# Editing an antibody Fv against a Flavobacteriaceae sorting domain

Our starting design is an antibody Fv that lies across the strands of its target, a secretion system C-terminal sorting domain-containing protein from Flavobacteriaceae.

The target sequence: MEGFSIYPNPVSNNVFTISSASSLEKQVKLYNTVGTLVLDKIVSNKQRINVSHLNAGIYILRVIENNKTATRKLVIK

The starting design: VH: EVQLQQSGAELVKPGASVKLSCTASGFTFDDYYSHWVKQRPEQGLEWIGRIDAENGLTKYDPKFQGKATITADTSSNSAYLQLSSLTSEDTAVYYCSRSQYLGTMHYWGQGTLVTVSA VL: DIQMTQSPSSLSASLGGKVTITCKASQDIDDDVAWYQHKPGKGPRLLIHYASQLHPGIPSRFSGSGSGRDYSFSISNLEPEDIATYYCLQSLLTSTFGGGTKLEIK

Modelled complex:
């Protein structure tokens, strides 16, 4: 996924943003360390994503855009 | 307890329009999707589309583009399906559902029968 | 748009037995598949989500597996209340139901 980034990481104020080179809609999935899905949402490029309902910890972020996928570690403080 | 209550059965003529409603009780989530699903007699389920309750953005299966319009009114905790230019192919039961996660439709209405007959 | 091919379209099985239903997607759907039970006069009931995760309150005799394009759903220890039609649903960006499987218990 060209130009993909997430910020801030670590997340310190319950919100993070994802972006890529494309303005296409993105499906954002977040998994905890045991593989349980805890977020599944359609977002726009550079949309703010609220994670205030999630405990601090390490998560696996998957983002899908037009059959392209990006995977990152997300740290929530 | 969450309940989705749908409007009553409709008997309509070809070429008309109809608007179905789905109202939640006991549902307090602010961030969710409302979906509509069609089932023709003796046939399977078809996803029509969804609306994002937070921003009002819709997504439709291509088969329902121009046929279906999904709207929501968060103040009344309701979602709506409008069907236009009705034909006999639109005779079906229509279900509403809600999900907090896109692919997890946990809450469902009882279905609304629409009959298109001359 | 994504196609979901569900097999078989119908099946008959004995009480206490096991059945397996499959869905094949036209592309990789990243485990974004759920399985629903549907009985006449009621809304569908969610059984399995994200390929293999049992929804809270659903008996463990229901299970799901698979990855990529190929997914399976199984019911073991069949009971009379399992008479229903079962559907897979993909939810990668859009949603698409499989054609359904009518289950009868003889």
């Amino acid at each position: 996924m060209e130009g993909f980034s997430i910020y801030p990481n670590p997340v310190s104020n319950n919100v993070f943003t994802i972006s890529s080179a494309s303005s296409l809609e993105k499906q954002v999935k977040l998994y905890n360390t045991v593989g349980t899905l805890v977020l599944d949402k359609i977002v726009s490029n550079k949309q703010r994503i609220n994670v205030s309902h999630l405990n601090a910890g390490i998560y696996i972020l998957r983002v899908i855009e037009n059959n392209k996928t990006a995977t990152r570690k997300l740290v929530i403080k | 307890e969450v309940q989705l209550q749908q409007s009553g059965a409709e008997l309509v003529k070809p070429g008309a329009s109809v608007k179905l409603s789905c109202t939640a009780s006991g549902f307090t989530f602010d961030d969710y999707y409302s979906h509509w699903v069609k089932q023709r007699p003796e046939q399977g389920l078809e996803w029509i589309g969804r609306i994002d309750a937070e921003n009002g953005l819709t997504k439709y299966d291509p088969k329902f583009q121009g046929k279906a319009t999904i709207t929501a009114d968060t103040s009344s905790n309701s979602a709506y399906l409008q069907l236009s230019s009705l034909t006999s192919e639109d005779t079906a039961v229509y279900y509403c559902s809600r999900s907090q996660y896109l692919g997890t439709m946990h809450y469902w209405g009882q279905g609304t029968l629409v009959t298109v007959s001359a | 748009d994504i196609q979901m091919t569900q097999s078989p379209s119908s099946l008959s099985a004995s009480l206490g037995g096991k059945v397996t239903i499959t869905c094949k997607a036209s592309q990789d759907i990243d485990d974004d598949v759920a399985w629903y039970q549907h009985k006449p006069g009621k809304g569908p009931r969610l059984l399995i989500h994200y390929a293999s995760q049992l929804h809270p309150g659903i008996p463990s005799r229901f299970s799901g597996s698979g990855s990529g394009r190929d997914y399976s759903f199984s019911i073991s220890n069949l009971e009379p209340e399992d008479i229903a039609t079962y559907y897979c649903l993909q939810s990668l960006l859009t949603s698409t139901f499989g054609g359904g499987t009518k289950l009868e218990i003889k």

Every structure and binding verdict here comes from computation, not experiment. Numbering is sequential along each chain. Binder residues carry VH or VL, and all others belong to the target.

On the heavy side, CDR-H3 runs along Leu37 to Ile42, while VH Asp31 and VH Glu54 form salt bridges with Lys41. On the light side, VL Asp30 and VL Asp32 pair with Lys29, and CDR-L3 rests against Gln27 and Ile64. We compare each mutant with the incumbent, the best design so far.

## 1. VH p.Tyr33Phe

The predicted effect of VH p.Tyr33Phe is strongly negative. This CDR-H1 tyrosine hydrogen-bonds to the backbone of Ile42, and with phenylalanine the complex cannot be placed reliably. Only a hydroxyl is missing, which suggests that it anchors the loop.

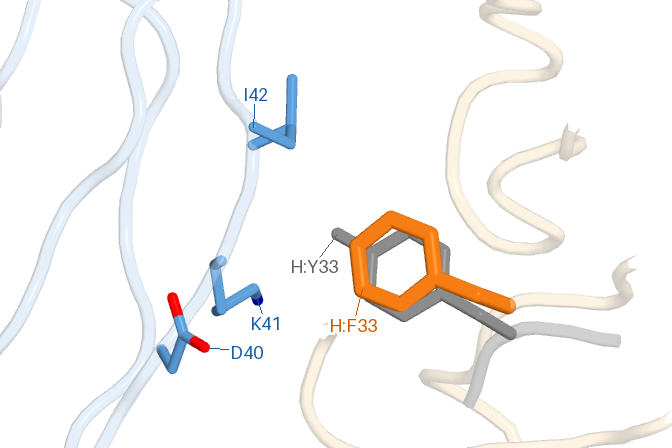
VH p.Tyr33Phe beside Asp40, Lys41 and Ile42, with the old side chain gray, the new one orange and target residues blue. Here and below, any dashes link polar atoms that lie close in one sampled model; the text goes by what most predictions agree on, which may be fewer bonds.

## 2. VL p.Leu93Phe

With VL p.Leu93Phe in CDR-L3, predicted affinity rises. Leucine packs against Gln27 and hydrogen-bonds to it through the backbone. Phenylalanine keeps both interactions and also reaches Glu25, Lys26, Ile42 and Ile64. The broader nonpolar surface probably outweighs VH Leu102 losing touch with Gln27. This mutant becomes the incumbent.

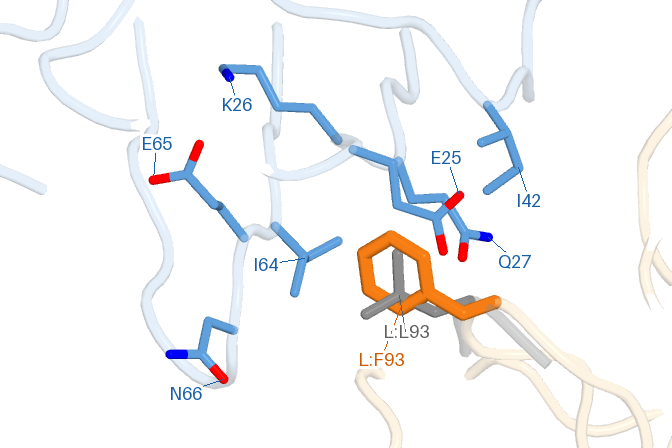
VL p.Leu93Phe among Glu25, Lys26, Gln27, Ile42 and Ile64.

## 3. VH p.Tyr33Leu

VH p.Tyr33Leu is far inferior by the score. Leucine has neither the ring nor the hydroxyl that reaches the Ile42 backbone, and again no dependable binding arrangement emerges. Hydrophobic bulk alone seems insufficient here.

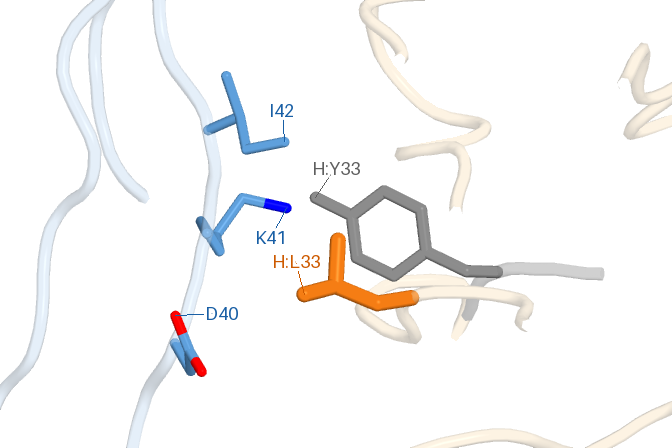
VH p.Tyr33Leu near Asp40, Lys41 and Ile42.

## 4. VH p.Gly103Asp and VL p.Phe93Trp

Carrying both VH p.Gly103Asp and VL p.Phe93Trp, this mutant is predicted to bind much more weakly. In CDR-H3, a glycine that only grazes Asp40 becomes a carboxylate pressed against that like charge. Tryptophan covers the same residues as phenylalanine but loses the backbone hydrogen bond to Gln27. Either edit could be responsible.

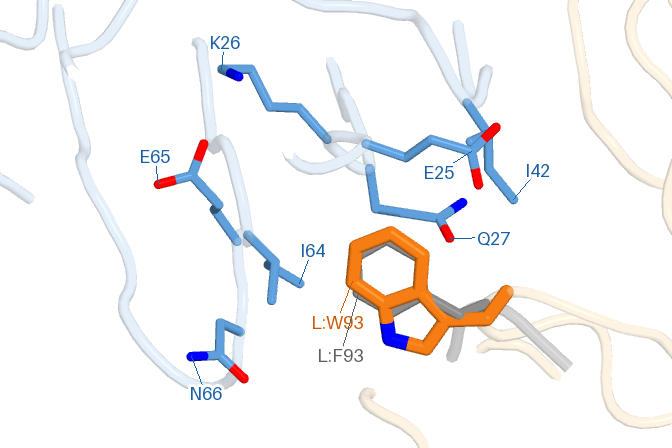
VL p.Phe93Trp with Glu25, Lys26, Gln27, Ile42 and Ile64.

## 5. VL p.Asp30Ala

Predicted affinity falls with VL p.Asp30Ala. The CDR-L1 aspartate forms salt bridges with Lys29 and Arg62, plus a backbone hydrogen bond to Lys29. Alanine loses these and merely brushes Arg62 and Ile64, so this basic patch appears to favor an acidic partner.

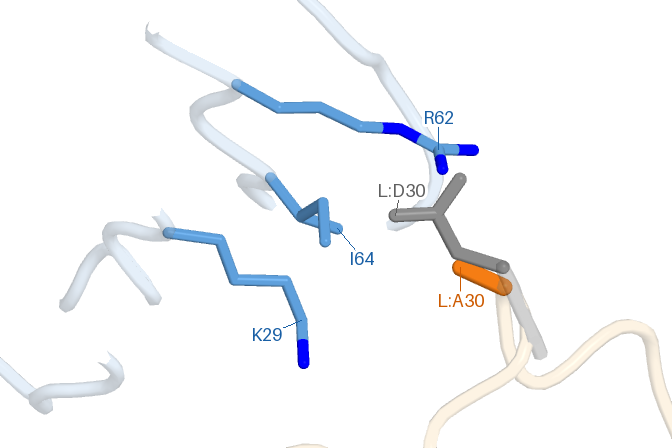
VL p.Asp30Ala facing Lys29, Arg62 and Ile64.

## 6. VH p.Asp31Glu and VH p.Tyr33Lys

Together, VH p.Asp31Glu and VH p.Tyr33Lys have a large negative predicted effect. The original residues engage Lys41 and the Ile42 backbone, whereas the mutant's placement is too uncertain to read. Given the earlier mutants, losing the tyrosine could suffice, but the glutamate is not tested alone.

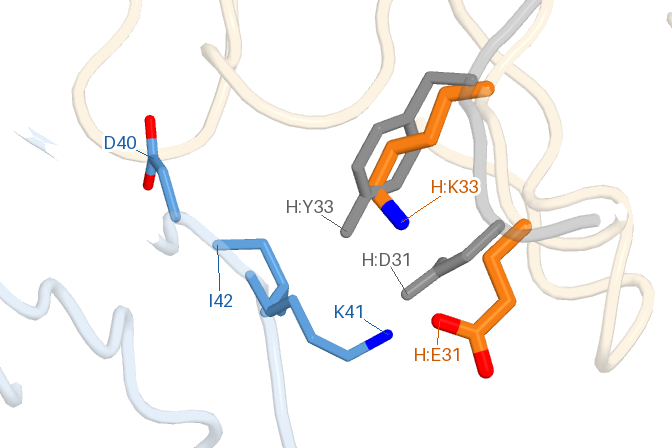
VH p.Asp31Glu and VH p.Tyr33Lys, laid onto the earlier design's pose, near Asp40, Lys41 and Ile42.

## 7. VL p.Ser91Thr

VL p.Ser91Thr is superior by the score and gives us a new incumbent. Both residues make the same backbone hydrogen bond from CDR-L3 to Gln27, so direct contacts do not explain the gain. Elsewhere, VH Leu102 now packs against Asp40 and VL Asp32 against Lys29. The added methyl may help settle neighboring loops.

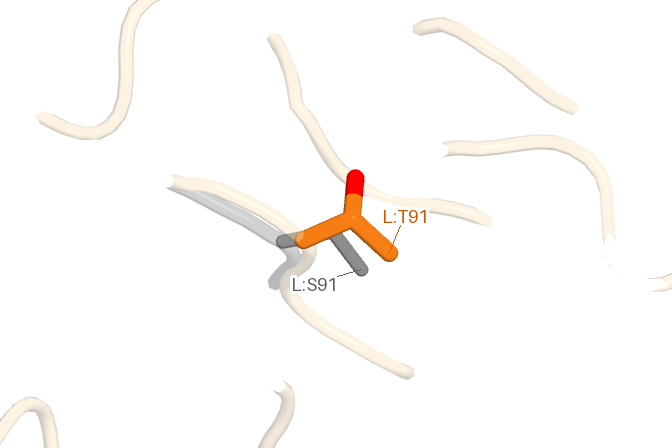
VL p.Ser91Thr, with no target residue close enough to be drawn.

## 8. VH p.Arg50Ala

For VH p.Arg50Ala, predicted affinity falls sharply. This CDR-H2 arginine makes only glancing contact with Ile42, yet alanine leaves the complex without a trustworthy pose. So small a contact hardly accounts for that; perhaps arginine supports the shape of the binding site.

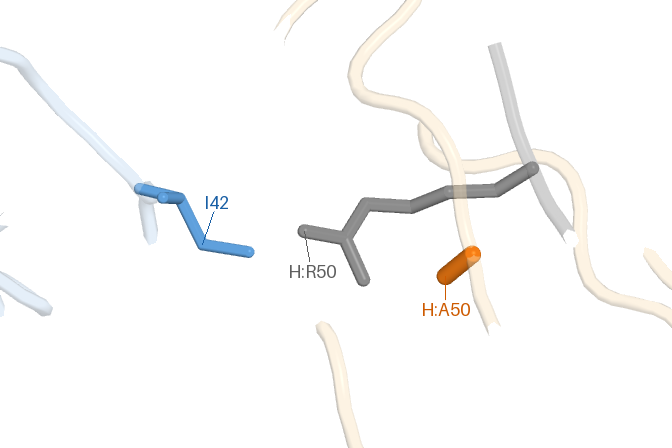
VH p.Arg50Ala next to Ile42.

## 9. VL p.Phe93Lys

The VL p.Phe93Lys mutant is predicted to bind far more weakly. Phenylalanine spreads over Glu25 to Gln27, Ile42 and Ile64, while lysine yields no convincing docking arrangement. A flexible, charged chain is probably a poor match for the isoleucines, even with Glu25 nearby.

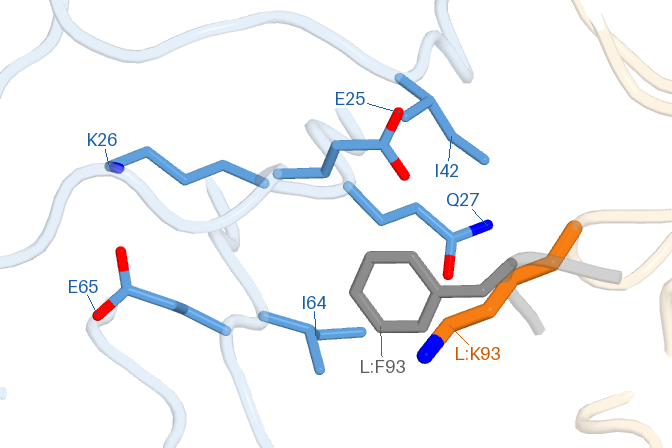
VL p.Phe93Lys amid Glu25, Lys26, Gln27, Ile42 and Ile64.

## 10. VL p.Tyr50Lys

The predicted effect of VL p.Tyr50Lys is negative. The CDR-L2 tyrosine packs against Leu37 and Asp40 and hydrogen-bonds to the latter. Lysine keeps Leu37 and hydrogen-bonds to Tyr31 instead, but brings its positive charge close to Lys29. That repulsion plausibly contributes, and VH Gly103 also loses a backbone bond to Asp40.

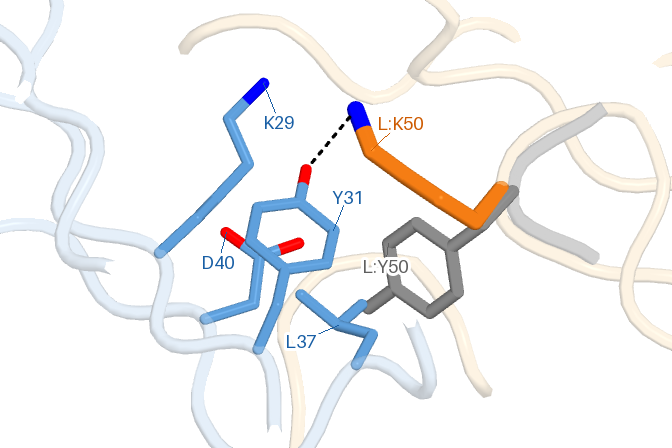
VL p.Tyr50Lys surrounded by Lys29, Tyr31, Leu37 and Asp40.

## 11. VL p.Tyr50Glu

VL p.Tyr50Glu leaves predicted affinity essentially unchanged, and the incumbent stays. Like lysine, glutamate trades the Asp40 hydrogen bond for one with Tyr31. It also gains a salt bridge with Lys29, though it sits near the like charge of Asp40. These gains and costs may cancel.

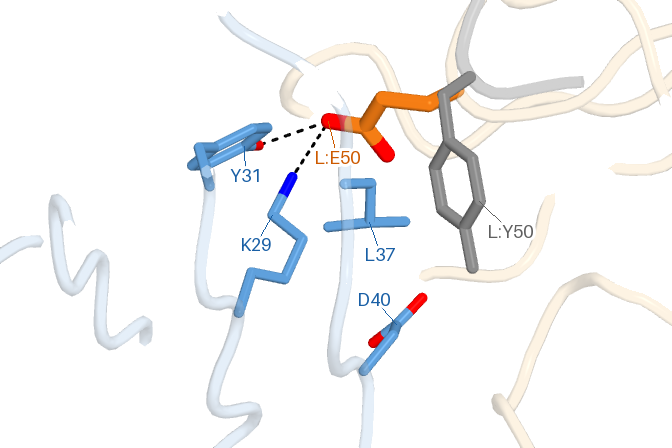
VL p.Tyr50Glu surrounded by Lys29, Tyr31, Leu37 and Asp40.

## 12. VH p.Arg50Lys and VL p.Asp30Glu

The combination of VH p.Arg50Lys and VL p.Asp30Glu is far inferior by the score. Lysine skims Ile42 as arginine does. Glutamate keeps the Arg62 salt bridge but loses the one with Lys29, and VH Tyr101 shifts off Leu37 and Val38. Preserving both charges is evidently not enough, though we cannot separate the edits.

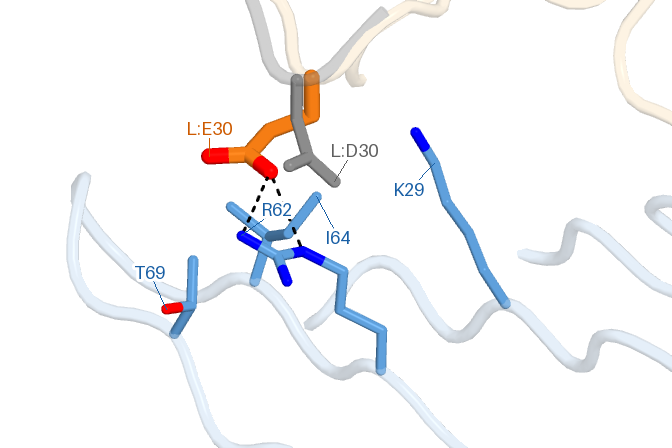
VL p.Asp30Glu beside Lys29, Arg62 and Ile64.

## 13. VH p.Leu102Tyr and VH p.Gly103Tyr

With VH p.Leu102Tyr and VH p.Gly103Tyr, the Fv is predicted to bind more tightly, and both edits carry forward. VH Tyr103 takes over the leucine's role, pairing backbone to backbone with Asp40 and packing against Asp40 and Ile42. VH Tyr102 lies over Leu37 and Val38 and hydrogen-bonds to the Leu37 backbone.

Wider coverage of this strand may compensate for VH Asp31 and VH Glu54 losing their Lys41 salt bridges. The credit belongs to the pair.

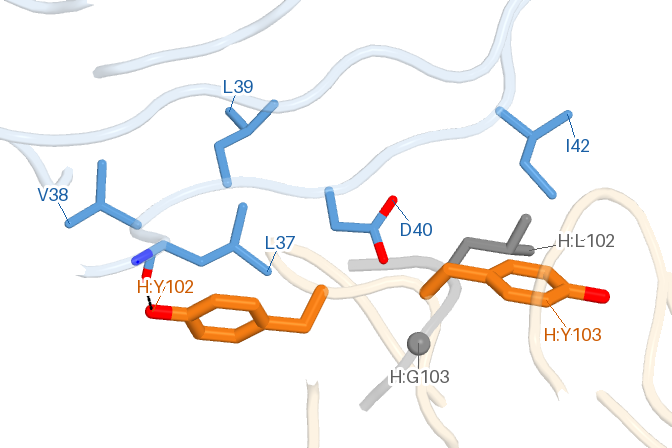
VH p.Leu102Tyr and VH p.Gly103Tyr along Leu37 to Asp40 and Ile42, with the old binder laid onto the new pose.

## 14. VL p.Leu92Phe

VL p.Leu92Phe has a positive predicted effect and joins the incumbent. In CDR-L3, leucine only just reaches Gln27 and Ile64, whereas phenylalanine packs against Ile64. A larger nonpolar side chain probably closes that gap. Across the interface, VH Tyr101 gains contact with Asn50.

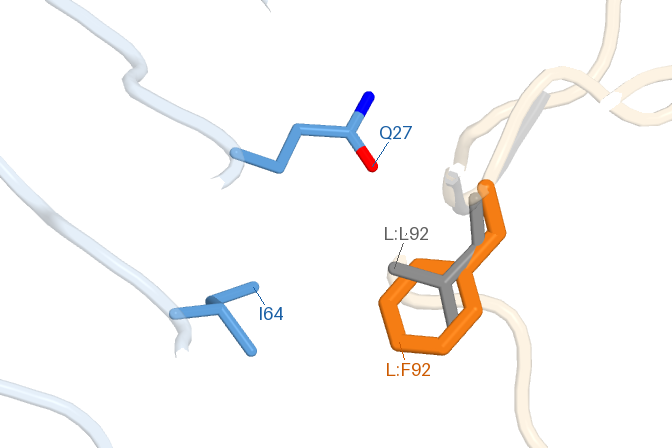
VL p.Leu92Phe near Gln27 and Ile64.

## 15. VH p.Asp30Phe

By the score, VH p.Asp30Phe is about level with the incumbent and is not kept. The CDR-H1 aspartate has no consistent target contact, while phenylalanine lies against Arg48 and Asn50. Covering these polar loop residues apparently adds little.

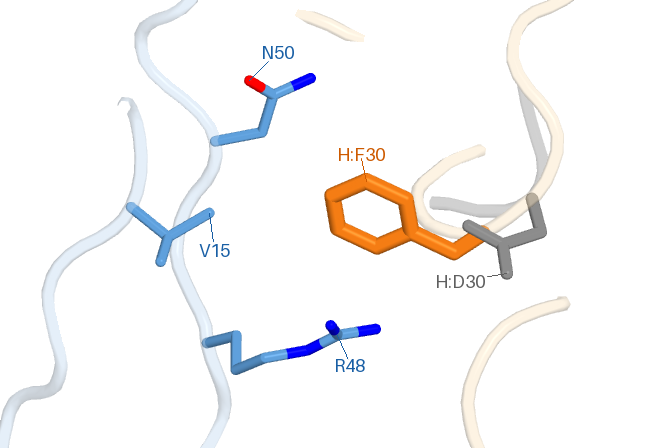
VH p.Asp30Phe with Val15, Arg48 and Asn50.

## 16. VH p.Asn55Ser

The predicted effect of VH p.Asn55Ser is roughly neutral, so the incumbent stands. The CDR-H2 asparagine hydrogen-bonds to Gln47, which the shorter serine scarcely reaches. That bond seems dispensable, perhaps because water can replace it.

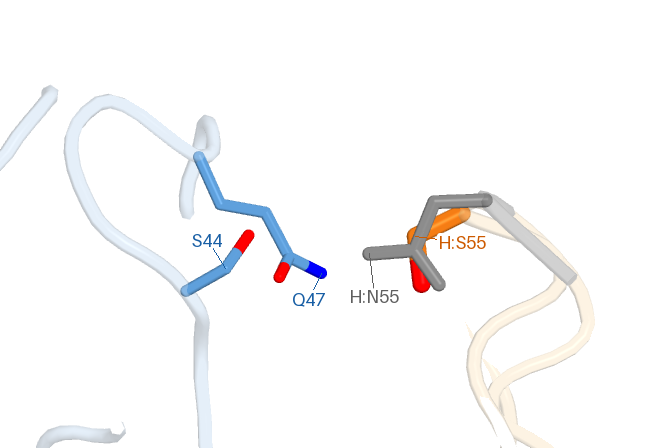
VH p.Asn55Ser close to Ser44 and Gln47.

## The best design and what the target wants

The best design comes from mutant 14 and combines VH p.Leu102Tyr, VH p.Gly103Tyr, VL p.Ser91Thr, VL p.Leu92Phe and VL p.Leu93Phe. It is far superior to the start by the score, and its interface is modelled with confidence.

Its sequence: VH: EVQLQQSGAELVKPGASVKLSCTASGFTFDDYYSHWVKQRPEQGLEWIGRIDAENGLTKYDPKFQGKATITADTSSNSAYLQLSSLTSEDTAVYYCSRSQYYYTMHYWGQGTLVTVSA VL: DIQMTQSPSSLSASLGGKVTITCKASQDIDDDVAWYQHKPGKGPRLLIHYASQLHPGIPSRFSGSGSGRDYSFSISNLEPEDIATYYCLQTFFTSTFGGGTKLEIK

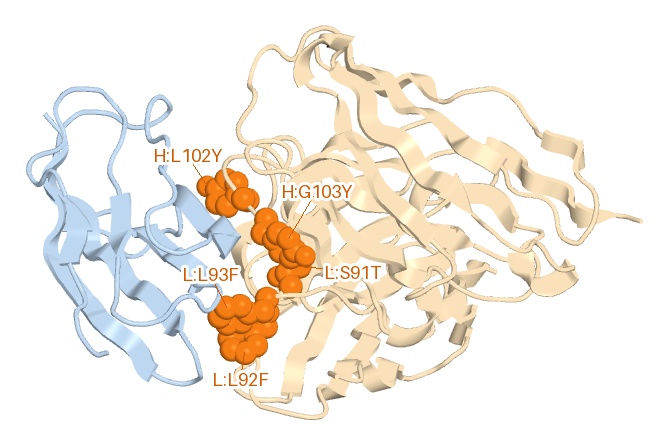
The whole final complex, with the target pale blue, the binder pale orange and side chains that differ from the start as orange spheres.

The predictions favor aromatic packing supported by backbone hydrogen bonds. Along Leu37 to Ile42, that means tyrosines at VH 102 and 103, beside VH Tyr101. Around Gln27 and Ile64, it means phenylalanines at VL 92 and 93, with threonine at VL 91.

They also favor keeping specific polar partners: VH Tyr33 for the Ile42 backbone, VL Asp30 for Lys29 and Arg62, and VH Arg50, which pairs with Glu25 in the final model. VL 50 accepts tyrosine or glutamate, and the edits tried at VH 30 and 55 make little predicted difference.

The predictions argue against lysine at VL 50 or 93, and against removing the hydroxyl at VH 33 or the long basic side chain at VH 50. An acid at VH 103, facing Asp40, is also suspect, although that evidence comes from a paired edit.